Engineer: This site is mostly loops, mixing glycines and charged side chains with a few hydrophobic patches. How does a binder satisfy all three?

Analyst: The target is an NAD-dependent epimerase/dehydratase domain-containing protein from Synechococcales, paired with a 64-residue minibinder. All structures and effects on binding here are computed, not measured.

Engineer: The target sequence is MEEGCNPWARRVAVTGAGGALGSALRKGLQRRGATVIGVSRRPAPEDDGLIQGWLVWNGQVDAGLEALLLDVDILVINHGVNPLGRRDATAIAETLQANLVSAQALIDLFLRQTRQLPDRRRIHRELWVNTSEAEVGPAFSPVYEVSKRSLGTLLTLQSLDAPCTVRRLVLGPFRSGLNPYGPMSAGFVAERILDLAAWDLRLIIVSFNPCTYILAPLAGVTGALYGRLCTRPSVVNATFKADP

The starting binder is MVNFSKYFTSKDADFLRDYAANSPEGFTKEIIREALAKLRKKKPDIPDFTDEEVDKLIFYLLSD

Structure prediction before any mutation:
């Protein structure tokens, strides 16, 4: 191993960078030598001297965001919203748009770009997705749970033929501005994610709930098996493509 | 569609979140309008948002 080779010397885009975990991930990555660009609906924090790059977005992909995603090695999908106890039409629409639709747009773009990159770049590309413990158990927010279960299910299907490393982040509750009672600090969770990613784990679980360590792997295996049996790779079966 | 990051710095958004989180009613349109009125005293350029826009502001504040 050559001295001075740093596996963390990579360019990383982190969505939800204005939140507690996004900020902690940015700081943890930067401390390890990464260049981090935050992507958030929020403007950059004014007094944070550690910000290396920041892109404000409205949840929609544009040319600037497309260029950013092509330029980075790692995309961390971490943004979202928790409607708490709301179940009205607005809460459902906003939650699905933020947690599922906008996330899927970024994932699809990143995977498509990765397939078109030369092998030198592709081998360093990674997609990390925060699907939450809510994908496999109650989070006391049913609309949030629907959004995260949907994201997790689609991620399982997308992983079947992904052109790059995909890491699933299954995280228990942690303290944030919107969850001040979480049992884990955002800093603790961020450091655990990064340590486990350094071990090349594809399923990263950080939770004080021991059931999650059984349920998440089981859901992943059964979901992948079902997907392989009931769906088709995008390029394998051209005979089903309608040709007008 | 309102671009809320145009009107609110990180500190402004933190004020709005804290105001609602410390309220017994929580994140309601009434509480957010109350917090906006206080913020507007310092920043008069903040528009008087419609009910739909305030509801979307609630989700902006709860996001990330």
């Amino acid at each position: 191993m050559e001295e001075g080779c740093n596996p963390w010397a990579r360019r990383v885009a982190v969505t939800g960078a204005g939140g507690a975990l996004g900020s902690a991930l940015r700081k943890g990555l930067q401390r390890r030598g990464a260049t981090v660009i935050g992507v958030s609906r929020r403007p950059a924090p004014e007094d944070d001297g550690l910000i290396q790059g920041w892109l404000v977005w409205n949840g929609q992909v544009d040319a600037g965001l497309e260029a950013l995603l092509l330029d980075v090695d790692i995309l961390v999908i971490n943004h979202g919203v928790n409607p708490l106890g709301r179940r009205d039409a607005t809460a459902i629409a906003e939650t699905l748009q933020a947690n599922l639709v906008s996330a899927q747009a970024l994932i699809d773009l990143f995977l498509r770009q990765t397939r078109q990159l030369p092998d030198r770049r592709r081998i360093h590309r990674e997609l990390w997705v925060n699907t939450s413990e809510a994908e496999v158990g109650p989070a006391f927010s049913p609309v949030y749970e629907v959004s995260k279960r949907s994201l997790g299910t689609l991620l399982t299907l997308q992983s079947l033929d992904a052109p790059c490393t995909v890491r699933r982040l299954v995280l228990g509750p942690f303290r944030s501005g919107l969850n001040p009672y979480g049992p884990m600090s955002a800093g603790f969770v961020a450091e655990r994610i990064l340590d486990l990613a350094a071990w090349d784990l594809r399923l990263i679980i950080v939770s004080f709930n021991p059931c999650t360590y059984i349920l998440a792997p089981l859901a992943g295996v059964t979901g992948a098996l079902y997907g392989r049996l009931c769906t088709r790779p995008s390029v394998v079966n051209a005979t089903f493509k309608a040709d007008p | 569609m309102v671009n809320f990051s145009k009107y609110f710095t990180s500190k402004d958004a933190d004020f709005l979140r804290d105001y609602a989180a410390n309220s017994p009613e929580g994140f309601t349109k009434e509480i957010i309008r109350e917090a906006l009125a206080k913020l507007r005293k310092k920043k008069p350029d903040i528009p008087d948002f419609t009910d739909e826009e305030v509801d979307k502001l609630i989700f902006y504040l709860l996001s990330d």

Binder Asp64 touches target Gly16, forms a salt bridge with Arg42 and shares a backbone hydrogen bond with Gly80. Does D64S weaken the interaction?

Analyst: Yes, predicted binding falls sharply, and no reliable pose emerges. Losing the negative side chain may be the cause.

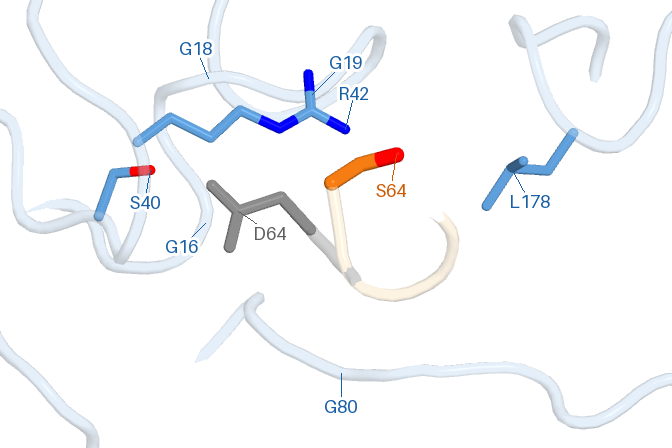
D64S overlaid on the earlier pose, with the old side chain gray, the new one orange, and target residues including Gly16, Arg42 and Gly80 blue. Here and below, any dashes link polar atoms that lie close in one sampled model; the description keeps to bonds found in a majority of the models.

Engineer: Binder Arg17 sits near the like-charged target Arg42, while binder Phe59, in helix 3, rests against target Val81, Pro83, Arg86, Ala91 and Glu94. How would you classify R17D/F59D?

Analyst: As strongly affinity-reducing in the prediction, with no dependable placement. Replacing a well-packed ring with a charge looks costly, but this trial cannot separate the swaps.

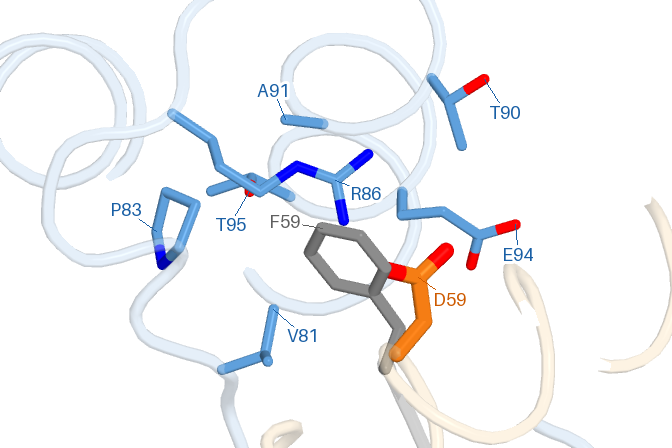
F59D overlaid on the earlier pose, near target Val81, Pro83 and Arg86.

Engineer: Binder Lys29, in helix 2, has no lasting target contact. What does K29V do to recognition?

Analyst: Predicted recognition improves, making this the baseline. Valine makes no steady contact either, but binder Ser5 now meets target Pro43, and binder Tyr60 and Leu61 engage target Arg42. The effect is presumably indirect.

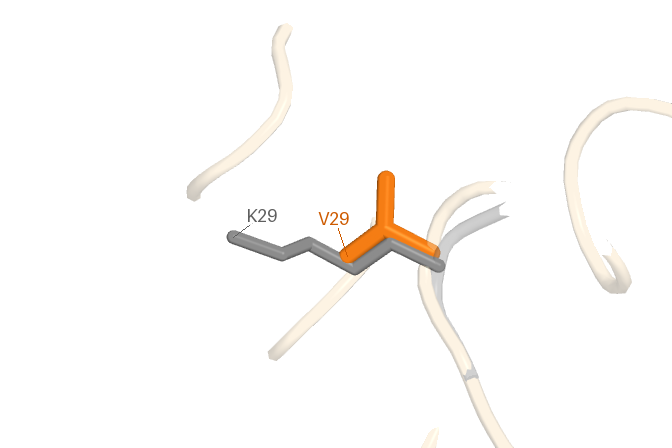
K29V, with no target residue close enough to draw.

Engineer: Binder Arg17 now also touches target Leu178. Binder Ser63 contacts target Val81 and hydrogen-bonds through its backbone to target Arg42. Does R17D/S63Y damage the interface?

Analyst: No, binding is predicted to hold, and the baseline stays. Asp17 forms a salt bridge with target Arg42, while Tyr63 lies against target Arg41, His79 and Ala98. The swaps could be individually harmless or cancel out.

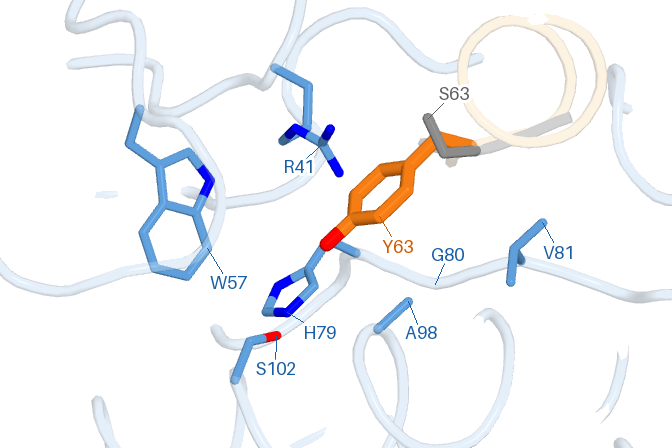
S63Y near target Arg41, His79 and Ala98.

Engineer: The binder's Met1 has no stable partner on the target. Is binding better or worse after M1S?

Analyst: Neither, it is expected to be similar, so the swap is set aside. Ser1 finds no partner, and the contacts gained with K29V disappear, suggesting they do not fully explain that gain.

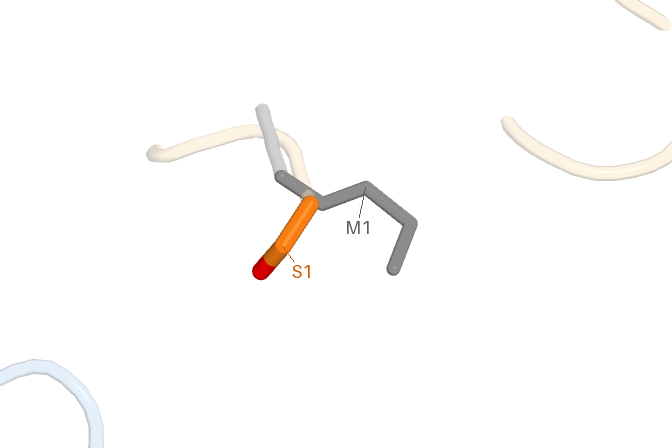
M1S, with no target residue within drawing range.

Engineer: Binder Leu62, in helix 3, nestles against target Leu84 and Leu178. Is L62G beneficial, detrimental or neutral?

Analyst: Highly detrimental to computed binding, leaving no trustworthy pose. Glycine probably removes hydrophobic packing and may loosen the helix.

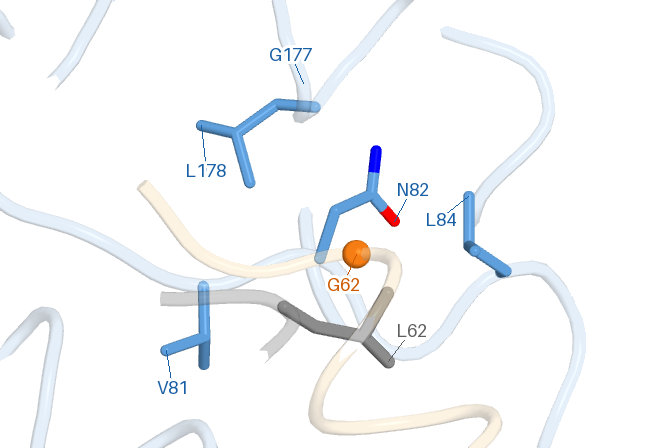
L62G near target Leu84 and Leu178.

Engineer: Return to binder Ser63, the loop residue contacting target Arg42 and Val81. Does S63Y alone weaken the interaction?

Analyst: Yes, the modelled interaction weakens. Tyr63 reaches target Arg41, His79 and Ala98 and hydrogen-bonds to Ser102, but serine's contacts go, as do some made by binder Ser5 and Tyr60. The ring seems to disturb its neighbours, and R17D probably compensates in the paired trial.

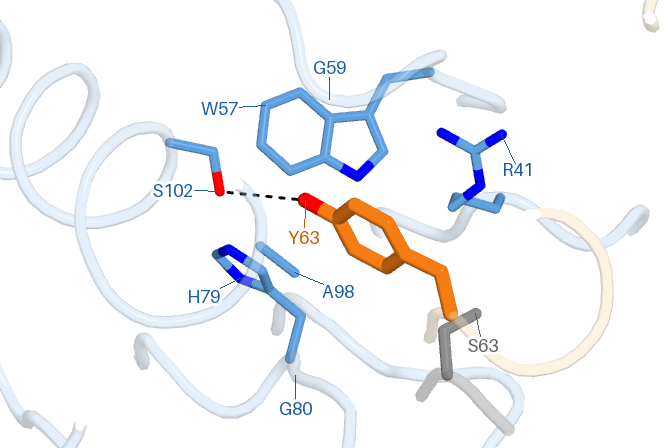
S63Y near target Arg41, His79, Ala98 and Ser102.

Engineer: Binder Leu61, in helix 3, makes a backbone hydrogen bond to target Arg42. How does L61V classify?

Analyst: As strongly affinity-enhancing by prediction, and it becomes the baseline. Val61 keeps the same bond, so the contacts do not explain the gain.

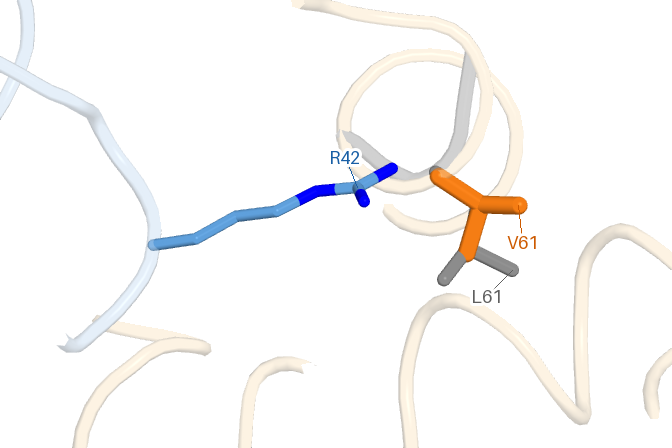
L61V beside target Arg42.

Engineer: Neither binder Met1 nor Ile32, in helix 2, steadily touches the target. How does M1S/I32M affect recognition?

Analyst: Computed recognition improves, and both swaps carry forward. Neither new residue makes steady contact. The neutral M1S result hints at Met32, perhaps through internal packing, but I32M is not tested alone.

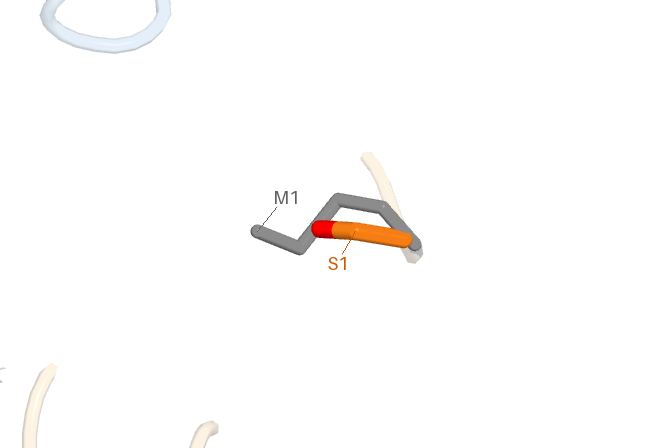
M1S, with no target residue near enough to show.

Engineer: Binder Arg17 lies by target Arg42 and Leu178, and binder Leu62 against target Leu84 and Leu178. Which label fits R17F/L62R?

Analyst: Detrimental, as modelled. Phe17 touches target Gly177 and Arg62 retains target Leu84, but neither holds Leu178. Binder Phe27 and Ser63 also lose contacts. A charge on the leucine patch may be responsible, though either swap could contribute.

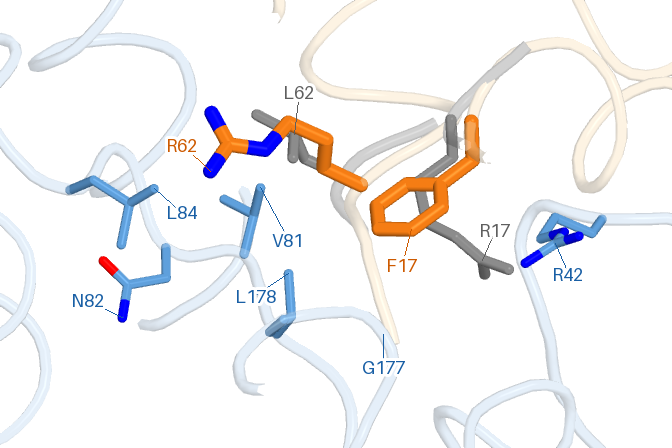
R17F/L62R near target Leu84, Gly177 and Leu178.

Engineer: In this baseline, binder Asp64 touches target Gly16 and hydrogen-bonds with Ser40 and Gly80. Does D64E weaken the interaction?

Analyst: No, the predicted interaction is essentially unaffected, and aspartate stays. Glu64 keeps the backbone bond to target Gly80 and touches Gly19. A longer acid apparently fits, even without the Ser40 bond.

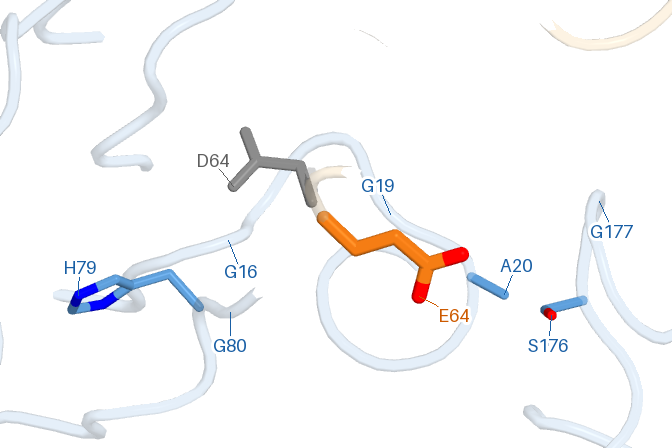
D64E near target Gly16, Gly19 and Gly80.

Engineer: Binder Ser5 rests on target Pro43, while binder Ser10, in helix 1, only grazes target Arg42, Pro43 and Pro45. How would you classify S5M/S10L?

Analyst: As greatly reducing predicted affinity. Met5 contacts target Pro43 and Val56, and Leu10 target Arg42 and Pro45. However, binder Tyr60 and Val61 lose their hydrogen bonds to the target, and binder Ala13 leaves target Arg42. The added bulk may push that loop out of reach.

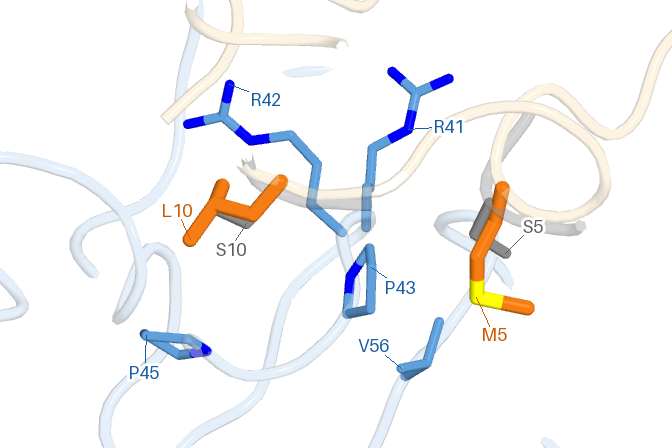
S5M/S10L near target Arg42, Pro43, Pro45 and Val56.

Engineer: Binder Phe59 now sits against target Pro83, Arg86, Ala91 and Glu94. What does F59Q do to recognition?

Analyst: Predicted recognition suffers badly, and the binder's placement is uncertain. A flexible, polar amide probably cannot replace the ring's broad nonpolar face, which also fits the result for the pair containing F59D.

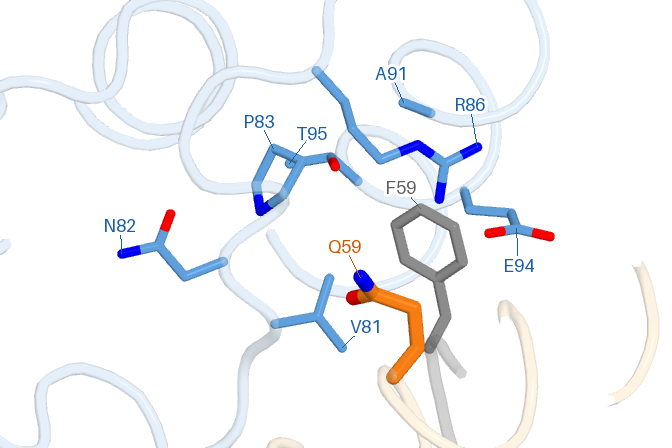
F59Q near target Pro83, Arg86, Ala91 and Glu94.

Engineer: Binder Arg17, in helix 1, still touches target Leu178 near the positive Arg42. Does R17Q damage the interface?

Analyst: No, binding is expected to hold, and the baseline is unchanged. Gln17 keeps the Leu178 contact and removes the like-charge pairing, so that repulsion seems to cost little.

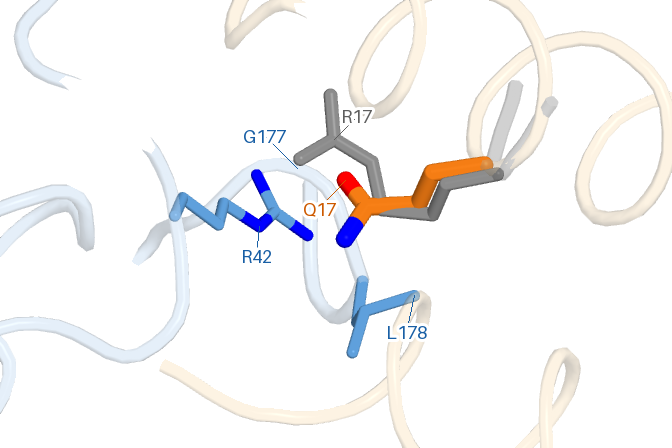
R17Q near target Arg42, Gly177 and Leu178.

Engineer: Take binder Asp64 again, against target Gly16, Ser40 and Gly80. Is binding better or worse after D64Q?

Analyst: Far worse in the prediction, with no convincing pose. Glutamine is about the size of the tolerated glutamate but, like serine, uncharged. That points to the negative charge as the important feature.

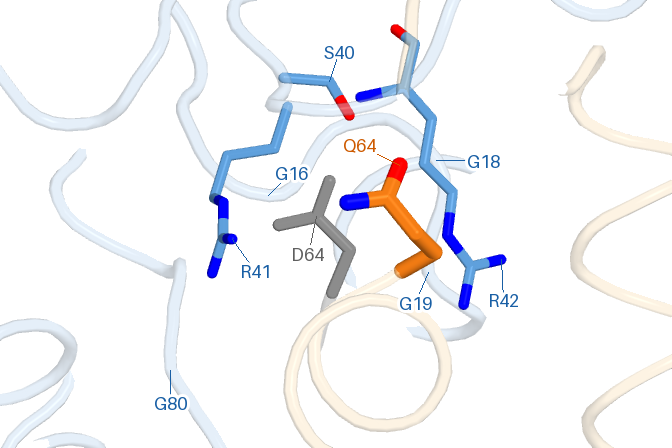
D64Q overlaid on the earlier pose, near target Gly16, Ser40 and Gly80.

Engineer: The binder's Lys41, in helix 2, makes no persistent target contact. Which label fits K41E?

Analyst: Neutral for computed binding, so lysine stays. Glu41 also lacks steady contact, probably leaving the charge reversal too remote to matter.

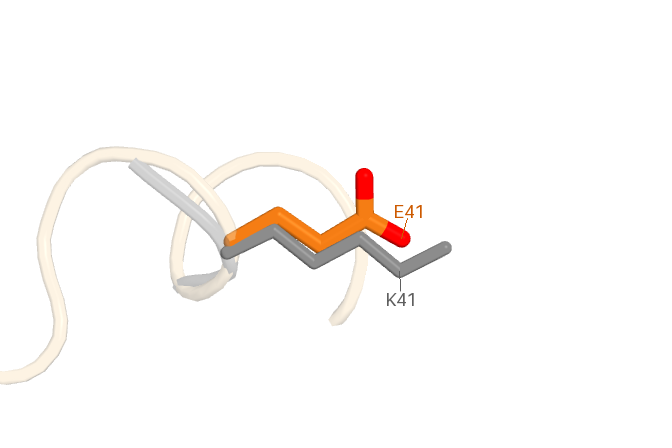
K41E, with no target residue close enough to appear.

Engineer: Binder Tyr60, in helix 3, lies against target Arg41 and Arg42 and hydrogen-bonds to the Arg41 backbone. Does Y60Q weaken the interaction?

Analyst: Yes, the predicted interaction weakens greatly, with no reliable arrangement. Glutamine can form hydrogen bonds, but probably lacks the reach and flat surface that tyrosine offers these arginines.

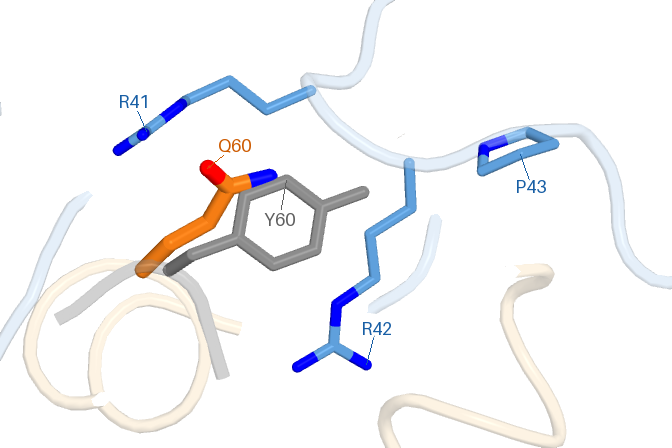
Y60Q near target Arg41, Arg42 and Pro43.

Engineer: Which design ranks highest overall?

Analyst: K29V/L61V/M1S/I32M, which is predicted to bind far better than the start and has a confidently modelled interface. Its sequence is SVNFSKYFTSKDADFLRDYAANSPEGFTVEIMREALAKLRKKKPDIPDFTDEEVDKLIFYVLSD

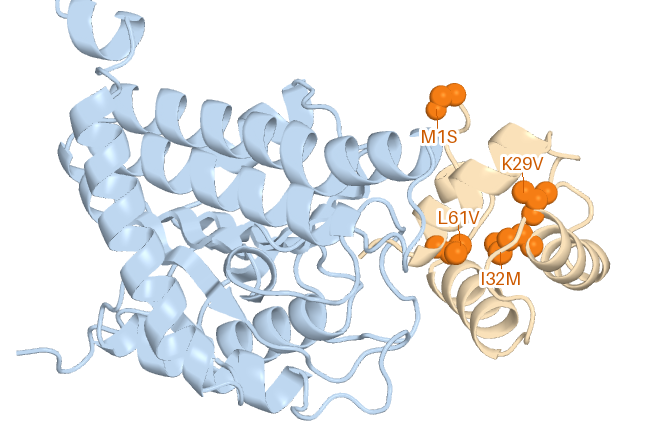
The final complex, with the target pale blue, the binder pale orange and side chains that differ from the start as orange spheres.

Engineer: What does this target want from a binder?

Analyst: The predictions favor an interface carried by the binder's helix 3 and tail. That means an aromatic Phe59 against target Pro83 and Ala91, Tyr60 along target Arg41 and Arg42, a hydrophobic Leu62 on target Leu84 and Leu178, and an acid at binder position 64 beside the target's glycine loops.

They also favor valine at binder position 61, a small serine at 63 and, away from the interface, Val29 and the Ser1/Met32 pair. Binder position 17 accepts glutamine, and 41 a charge reversal. They disfavor polar replacements for the two rings, glycine at 62, an uncharged side chain at 64, the R17F/L62R pair, and extra bulk at 63 or at 5 and 10 together, where new contacts come at the expense of existing hydrogen bonds.